Mutations at the interface of a nanobody and an Oscillospiraceae C-GCAxxG-C-C family protein

The starting design was a 112-residue nanobody (VHH), modelled against a largely helical face of a C-GCAxxG-C-C family protein from Oscillospiraceae. All structures and binding effects described here came from prediction, and none from laboratory measurement. Residues are numbered sequentially along each chain, without an antibody numbering scheme.

Target sequence: MLEKRCVDYFGQDHNCSMSTFHGGCDEWGVSPCDQTMCVMRGYGGGFGCGNVCGALTGAIAALAAYYIRDPQQRSEAFSQAAAGVVADFKQAFGSEMCADIAPRYKSQGRRCDEVVALTARLMEKYKK

Starting nanobody: EVQLVESGGGLVQAGGSLRLSCVASGIDISDDIMAWYRQPPGNERDWVATIGSSFTLYADSVKGRFTVSRDNAKNTLYLQMNSLEPEDTATYYCWDLETSIWGQGTLVTVSS

In silico complex, binder last:
């Protein structure tokens, strides 16, 4: 299950962005190289400064990796899926920003595992 | 057909309480992620609370005063609103993640 793959990675040495990206890639048969994983690490913690949630950026990256096989390719299917994921993410959490979301979990003594899990459900909902 | 129908809104004095209901039909909400939003007159729709299978989250403006819950037997989401303030005046909407559907809303008016 995509949700389990993503959450399992988050329980290892993956940040939220690496987790949704790698889990999506595994589920959809995409093999990221080490350099790509290094890139994804850079998006964790809202770019390290509480900006856009890493789980969301990893999900968008996984959808792009699935739909876009040529860097010069445009994909309406990717654009529609990404827009749906972003819209539903914002509805579920009231914001796309790590600085808004993460403190709510930390105040309860918890990590953002549920954010990773929800984001995986959105990836599955919007991927055809 | 999937529908969400809110009810329980009305006029209440400041300091009072109301309990809103959102009855779902056409889906089972037991494990779904659902949210309450509100739209004050002339303003944008603001997030209020989210409930999932194992968590609840609240906007800072309602934390400690509002409680989201659900009754699986009635397929119904609730918002218990205590210590109401005039600033809580809004149309309240429920939203379901799985279907991306909104209800039609229920009006809450808090008088001073």
């Amino acid at each position: 299950m995509l949700e389990k793959r993503c959450v399992d990675y988050f329980g290892q040495d993956h940040n939220c962005s690496m987790s949704t990206f790698h889990g999506g890639c595994d589920e959809w048969g995409v093999s990221p190289c080490d350099q790509t994983m290094c890139v994804m690490r850079g998006y964790g913690g809202g770019f390290g400064c509480g900006n856009v949630c890493g789980a969301l950026t990893g999900a968008i990256a996984a959808l792009a990796a699935y739909y876009i096989r040529d860097p010069q390719q445009r994909s309406e299917a990717f654009s529609q899926a990404a827009a749906g994921v972003v819209a539903d993410f914002k509805q579920a959490f009231g914001s796309e920003m790590c600085a808004d979301i993460a403190p709510r979990y930390k105040s309860q003594g918890r990590r953002c595992d549920e954010v990773v899990a929800l984001t995986a459900r959105l990836m599955e909902k919007y991927k055809k | 057909e999937v529908q969400l129908v809110e009810s329980g809104g009305g006029l209440v004095q400041a300091g009072g309480s109301l309990r809103l209901s959102c009855v779902a039909s056409g889906i089972d909400i037991s494990d779904d992620i659902m949210a309450w939003y509100r739209q004050p007159p002339g303003n944008e729709r603001d997030w209020v609370a989210t409930i999932g299978s194992s968590f609840t989250l609240y906007a800072d403006s309602v934390k400690g005063r509002f409680t989201v819950s659900r009754d699986n037997a009635k397929n119904t989401l609730y918002l218990q609103m205590n210590s109401l303030e005039p600033e809580d005046t809004a149309t309240y909407y429920c939203w379901d993640l799985e279907t991306s559907i909104w209800g039609q809303g229920t009006l809450v008016t808090v008088s001073s």

The nanobody's CDR1 lay against target Leu118 and Arg121, while CDR2 reached from Ala92 and Phe93 across to Tyr105, Gln108, Arg110 and Glu114. CDR3 met target Asp88, Gln91, Ala92 and the stretch from Leu118 to Tyr126. Framework residues Tyr37, Trp47 and Trp102 covered target Lys90 to Gly94 and Arg104. Each variant was made from the best design so far, called the working design, and compared with it.

1. L57E+Y58L altered two binder residues in CDR2. Leu57 had rested against target Phe93 and Tyr105, while Tyr58 only grazed Arg104. The predicted verdict on binding was unfavorable, and no reliable complex emerged. A carboxylate would probably suit that aromatic patch poorly, although the two mutations could not be separated.

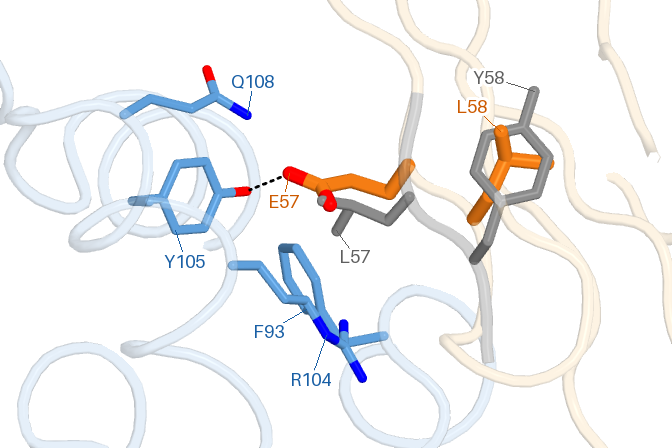
L57E+Y58L near target Phe93, Arg104, Tyr105 and Gln108, with old side chains gray, new ones orange and target residues blue. Only one of the repeated predictions is pictured each time, with dashes for its possible hydrogen bonds; the text goes by what most predictions agree on, which may be fewer bonds.

2. L97F enlarged a CDR3 leucine that lay against target Leu118 and Leu122, its backbone hydrogen-bonded to Lys125. Where this mutation was made, predicted affinity slipped. The binder's placement became uncertain, perhaps because a rigid ring could not fit where the branched leucine had.

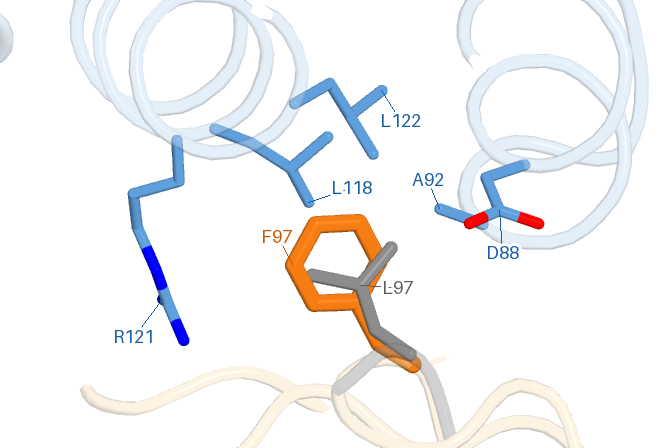
L97F with target Asp88, Ala92, Leu118, Arg121 and Leu122.

3. E98D shortened a CDR3 acid that formed a salt bridge with target Arg121 and a backbone hydrogen bond with Lys125. Modelled binding was essentially unaffected. Aspartate kept both interactions, and binder Lys63 gained a hydrogen bond to target Ser107. The length of the acid seemed to matter little.

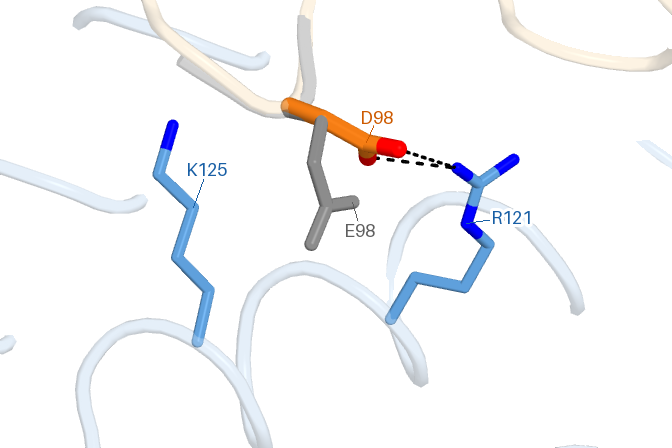
E98D beside target Arg121 and Lys125.

4. D31V+S100N replaced CDR1 Asp31, in marginal contact with target Arg121, and CDR3 Ser100, which hydrogen-bonded to Asp88, Lys125 and Tyr126. Following these mutations, the target was expected to be bound less well than by the working design. No dependable pose was found. Disturbing the serine's bonds was a plausible cause, but Val31 may have contributed.

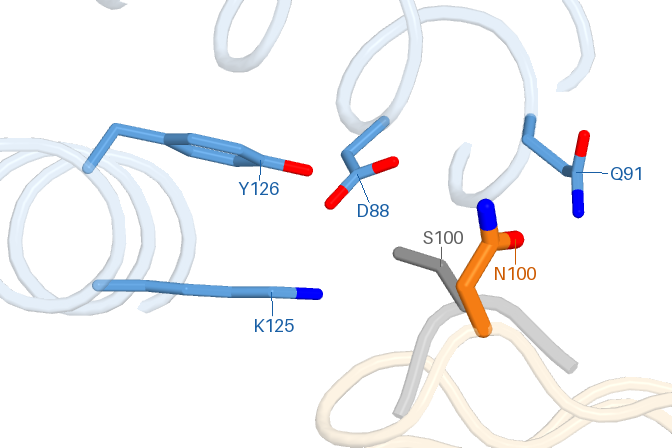
S100N among target Asp88, Gln91, Lys125 and Tyr126.

5. S54R+L57A changed CDR2 Ser54, whose backbone bonded to target Arg110, and Leu57, on Phe93 and Tyr105. Versus the working design, this variant was predicted to be the weaker binder, and its position was unresolved. Either a positive charge near Arg110 or the loss of leucine's nonpolar bulk could have been responsible.

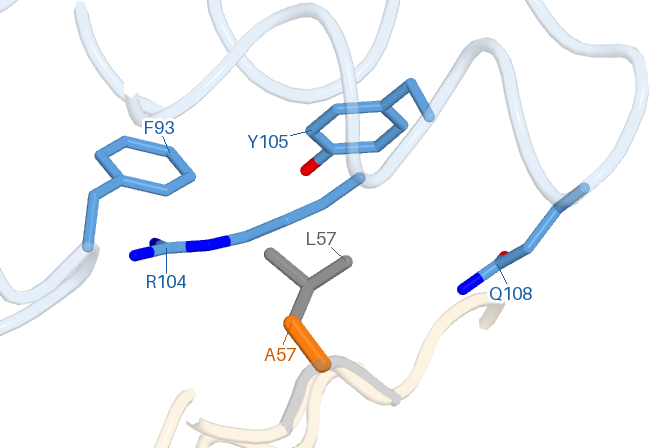
L57A, laid onto the earlier design's pose, with target Phe93, Arg104, Tyr105 and Gln108.

6. L97N put an amide in place of the binder leucine touching target Leu118 and Leu122. The computed verdict was unfavorable, with no trustworthy binding geometry. Since both a polar and an aromatic replacement had fared worse, this site appeared to need leucine's shape as well as its hydrophobicity.

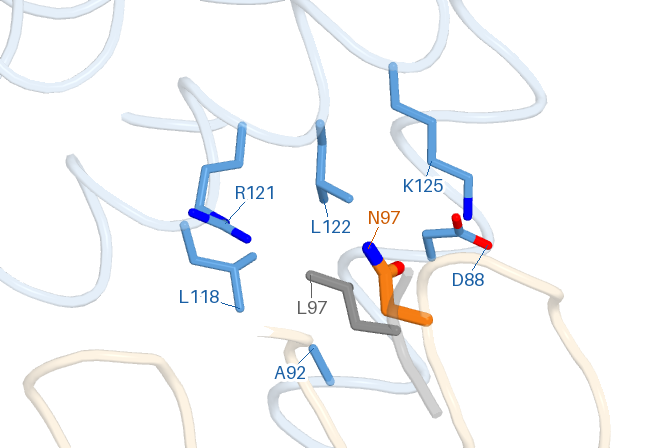
L97N with target Asp88, Ala92, Leu118, Arg121, Leu122 and Lys125.

7. S100A removed the hydroxyl from the binder serine bonded to target Asp88, Lys125 and Tyr126. Modelled affinity fell, and the nanobody could not be placed with confidence. Alanine adds no bulk, so the loss pointed to the hydroxyl itself.

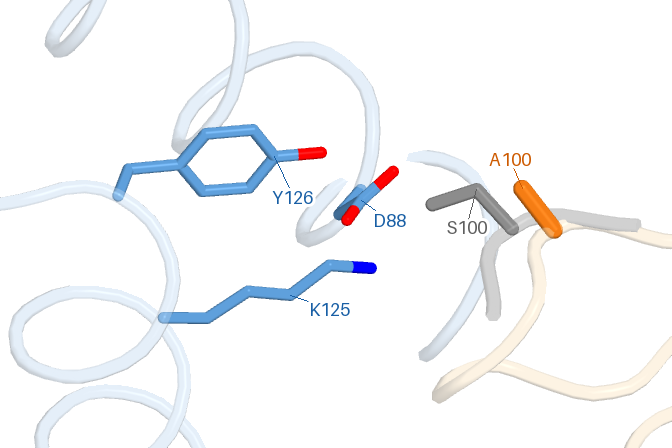
S100A facing target Asp88, Lys125 and Tyr126.

8. E98V exchanged the binder glutamate paired with target Arg121 for a small branched hydrocarbon. Predicted binding improved greatly, and the variant became the working design. Val98 kept the backbone bond to Lys125 but could form no salt bridge. Binder Asp32 also lost its salt bridge to Arg121, while the backbone of Asp31 gained a hydrogen bond to it. These contacts did not readily explain so large a gain. Possibly the salt bridges had not repaid the cost of stripping water from the charges.

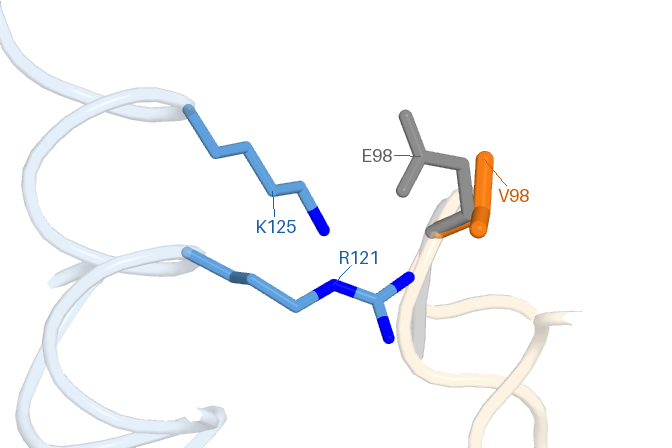
E98V beside target Arg121 and Lys125.

9. S54D placed an acid at binder Ser54, which now hydrogen-bonded to target Glu114. The target was expected to be bound about as well as before. Asp54 formed a salt bridge and a backbone bond with Arg110 but sat close to the like charge of Glu114, so attraction and repulsion may have cancelled. Ser54 was retained.

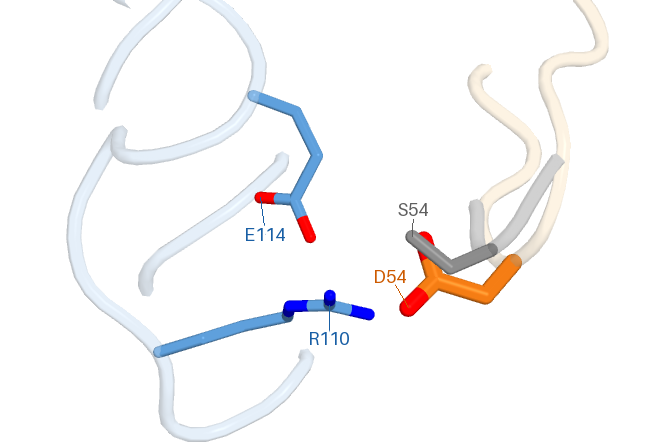
S54D with target Arg110 and Glu114.

10. S100F substituted an aromatic ring for the binder serine linking target Asp88, Lys125 and Tyr126. This variant was predicted to be by far the weaker binder, and it yielded no credible complex. Phenylalanine offers no hydroxyl and probably crowded this polar site.

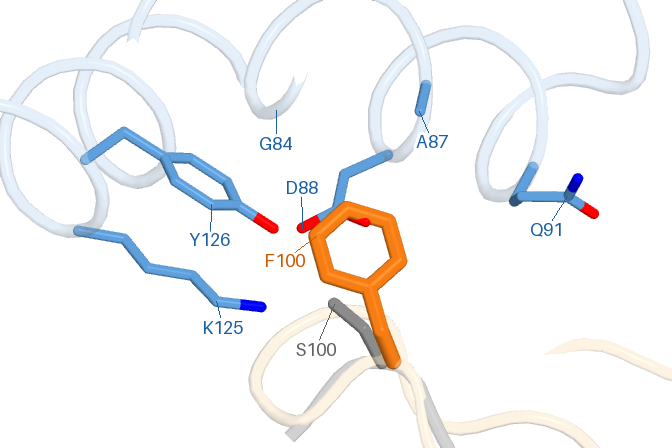
S100F, superimposed on the earlier design's pose, with target Gly84, Ala87, Asp88, Gln91, Lys125 and Tyr126.

11. I33S made a small polar residue of the CDR1 isoleucine resting on target Leu118. The modelled verdict on binding was unfavorable. Ser33 scarcely reached Leu118, which suggested that a useful hydrophobic contact had been lost.

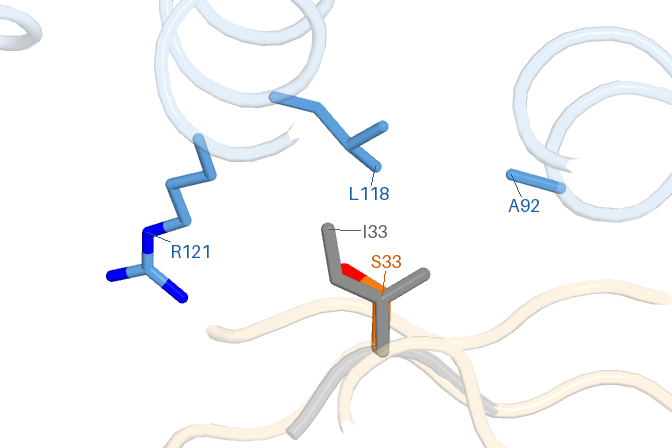
I33S near target Ala92, Leu118 and Arg121.

12. D31N+L57F altered binder Asp31, backbone-bonded to target Arg121, and Leu57, now against Phe93, Arg104 and Tyr105. Predicted affinity was preserved, and the working design stayed as it was. Asn31 kept the backbone bond, which needs no charge. Phe57 held Arg104 and Tyr105 but left Phe93, and binder Thr56 lost its backbone bond to target Gln108. A large nonpolar residue seemed tolerable at position 57, at least in this pairing.

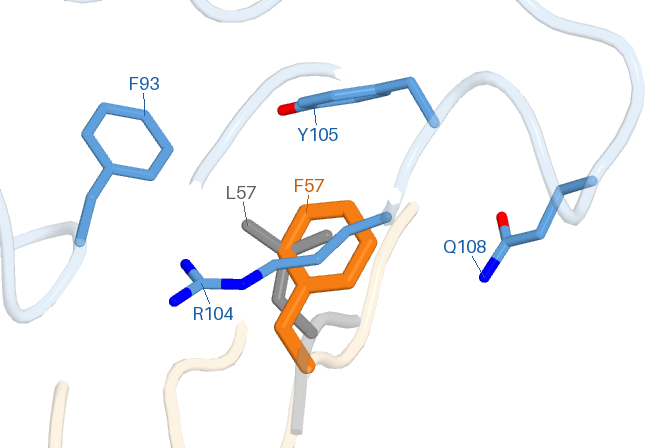
L57F with target Phe93, Arg104, Tyr105 and Gln108.

13. F55L replaced the CDR2 ring lying against target Tyr105 and Glu114. Computed binding improved, and the mutation was carried forward. Leu55 kept the Tyr105 contact and packed against Gln108 and Arg110 in place of Glu114. The smaller, more flexible side chain probably fitted better along the hydrocarbon portions of these residues.

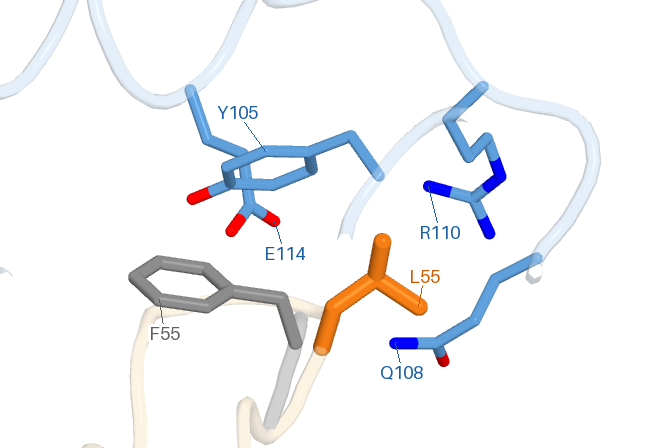
F55L among target Tyr105, Gln108, Arg110 and Glu114.

14. S100E introduced an acid where the binder serine bonded to target Asp88, Lys125 and Tyr126. The target was expected to be bound much less well, and the prediction settled on no clear pose. Although glutamate might have paired with Lys125, it is longer, cannot donate a hydrogen bond when charged and would likely repel Asp88.

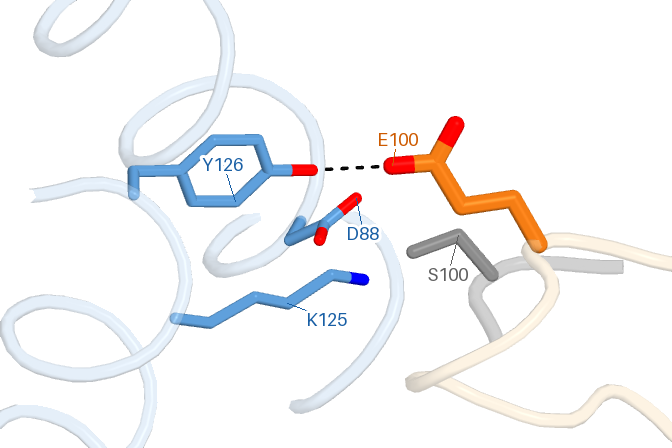
S100E facing target Asp88, Lys125 and Tyr126.

15. I33V+S54V changed binder Ile33, on target Leu118, and Ser54, which bonded to Glu114 through both backbone and side chain. This variant was predicted to be the stronger binder and became the working design. Val33 still touched Leu118, while Val54 kept the backbone bond and packed against Arg110 and Glu114. That added packing may have helped, but neither mutation was tested alone.

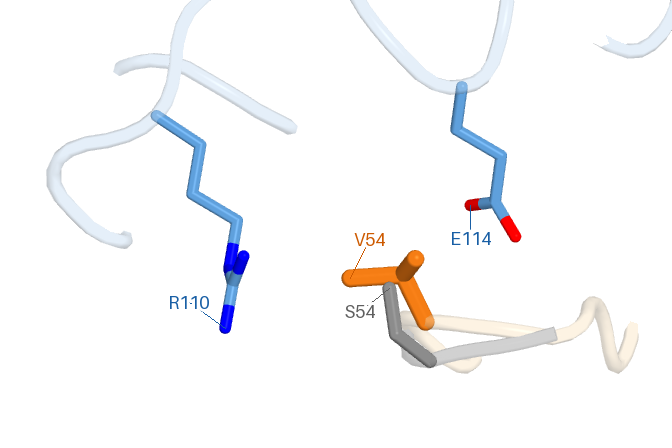
S54V with target Arg110 and Glu114.

16. W95K replaced the CDR3 tryptophan spread over target Asp88, Gln91 and Ala92. The predicted verdict was strongly unfavorable, and the binder's orientation was left in doubt. Any attraction between lysine and Asp88 apparently could not make up for the broad, flat indole surface.

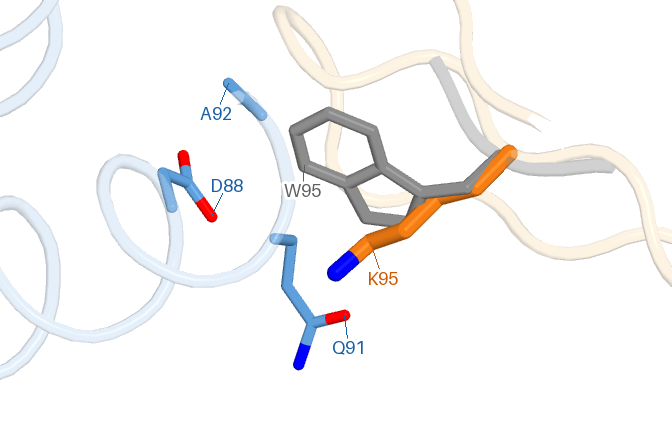
W95K, laid onto the earlier design's pose, with target Asp88, Gln91 and Ala92.

17. S100A was made again in the updated working design, where the serine still bonded to target Asp88, Lys125 and Tyr126. Modelled affinity dropped sharply, again without a reliable pose. The gains elsewhere had apparently not made the hydroxyl dispensable.

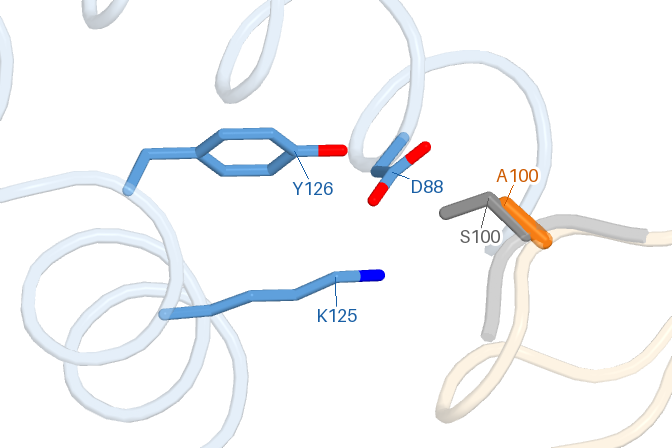
S100A in the updated design, with target Asp88, Lys125 and Tyr126.

18. V98D returned an acid to binder position 98, where valine bonded through its backbone to target Lys125. Predicted binding suffered greatly. The Lys125 bond persisted, Asp98 and binder Asp32 both formed salt bridges with Arg121, and Asp31 lost its backbone bond to that residue. This reversed the contact changes seen with E98V and supported the inference that an acid here cost more than it returned.

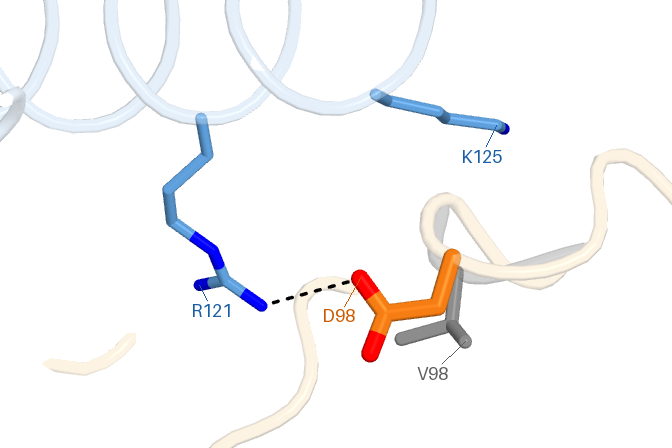
V98D beside target Arg121 and Lys125.

The best design overall was that of variant 15, carrying I33V+S54V+F55L+E98V. It was predicted to bind far better than the starting design, although its modelled interface was only moderately certain.

Final nanobody: EVQLVESGGGLVQAGGSLRLSCVASGIDISDDVMAWYRQPPGNERDWVATIGSVLTLYADSVKGRFTVSRDNAKNTLYLQMNSLEPEDTATYYCWDLVTSIWGQGTLVTVSS

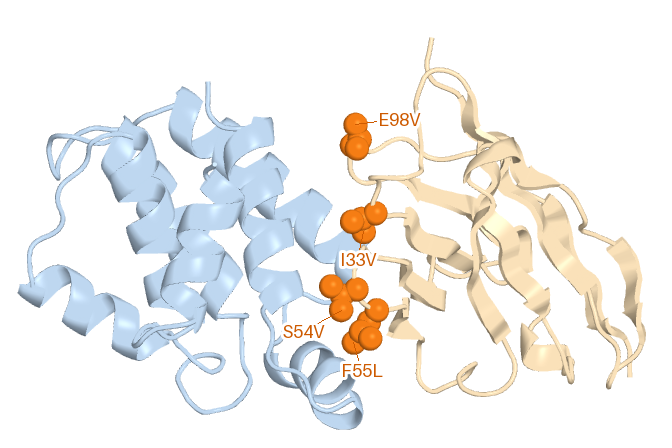
The whole final complex, with the target pale blue, the binder pale orange and side chains that differ from the start as orange spheres.

Taken together, the predictions favored a largely nonpolar binding surface with a closely specified polar anchor. That anchor was binder Ser100, whose small hydroxyl side chain suited target Asp88, Lys125 and Tyr126 better than any replacement tried. Around it, they favored tryptophan at binder position 95 over target Gln91 and Ala92, leucine at 97 against Leu122, and isoleucine or valine at 33 against Leu118. In CDR2 they favored leucine at 55 and a sizeable hydrophobic residue at 57, both touching target Tyr105, with valine at 54 supported only in combination. Framework Tyr37, Trp47 and Trp102 remained in the interface but were never varied.

The predictions argued against a polar residue at 33, an aromatic or amide at 97 and lysine at 95. They gave no reason to pursue the target's arginines with acids: a salt bridge from position 54 to Arg110 brought no gain, and at position 98, beside Arg121, valine was strongly preferred to either acid.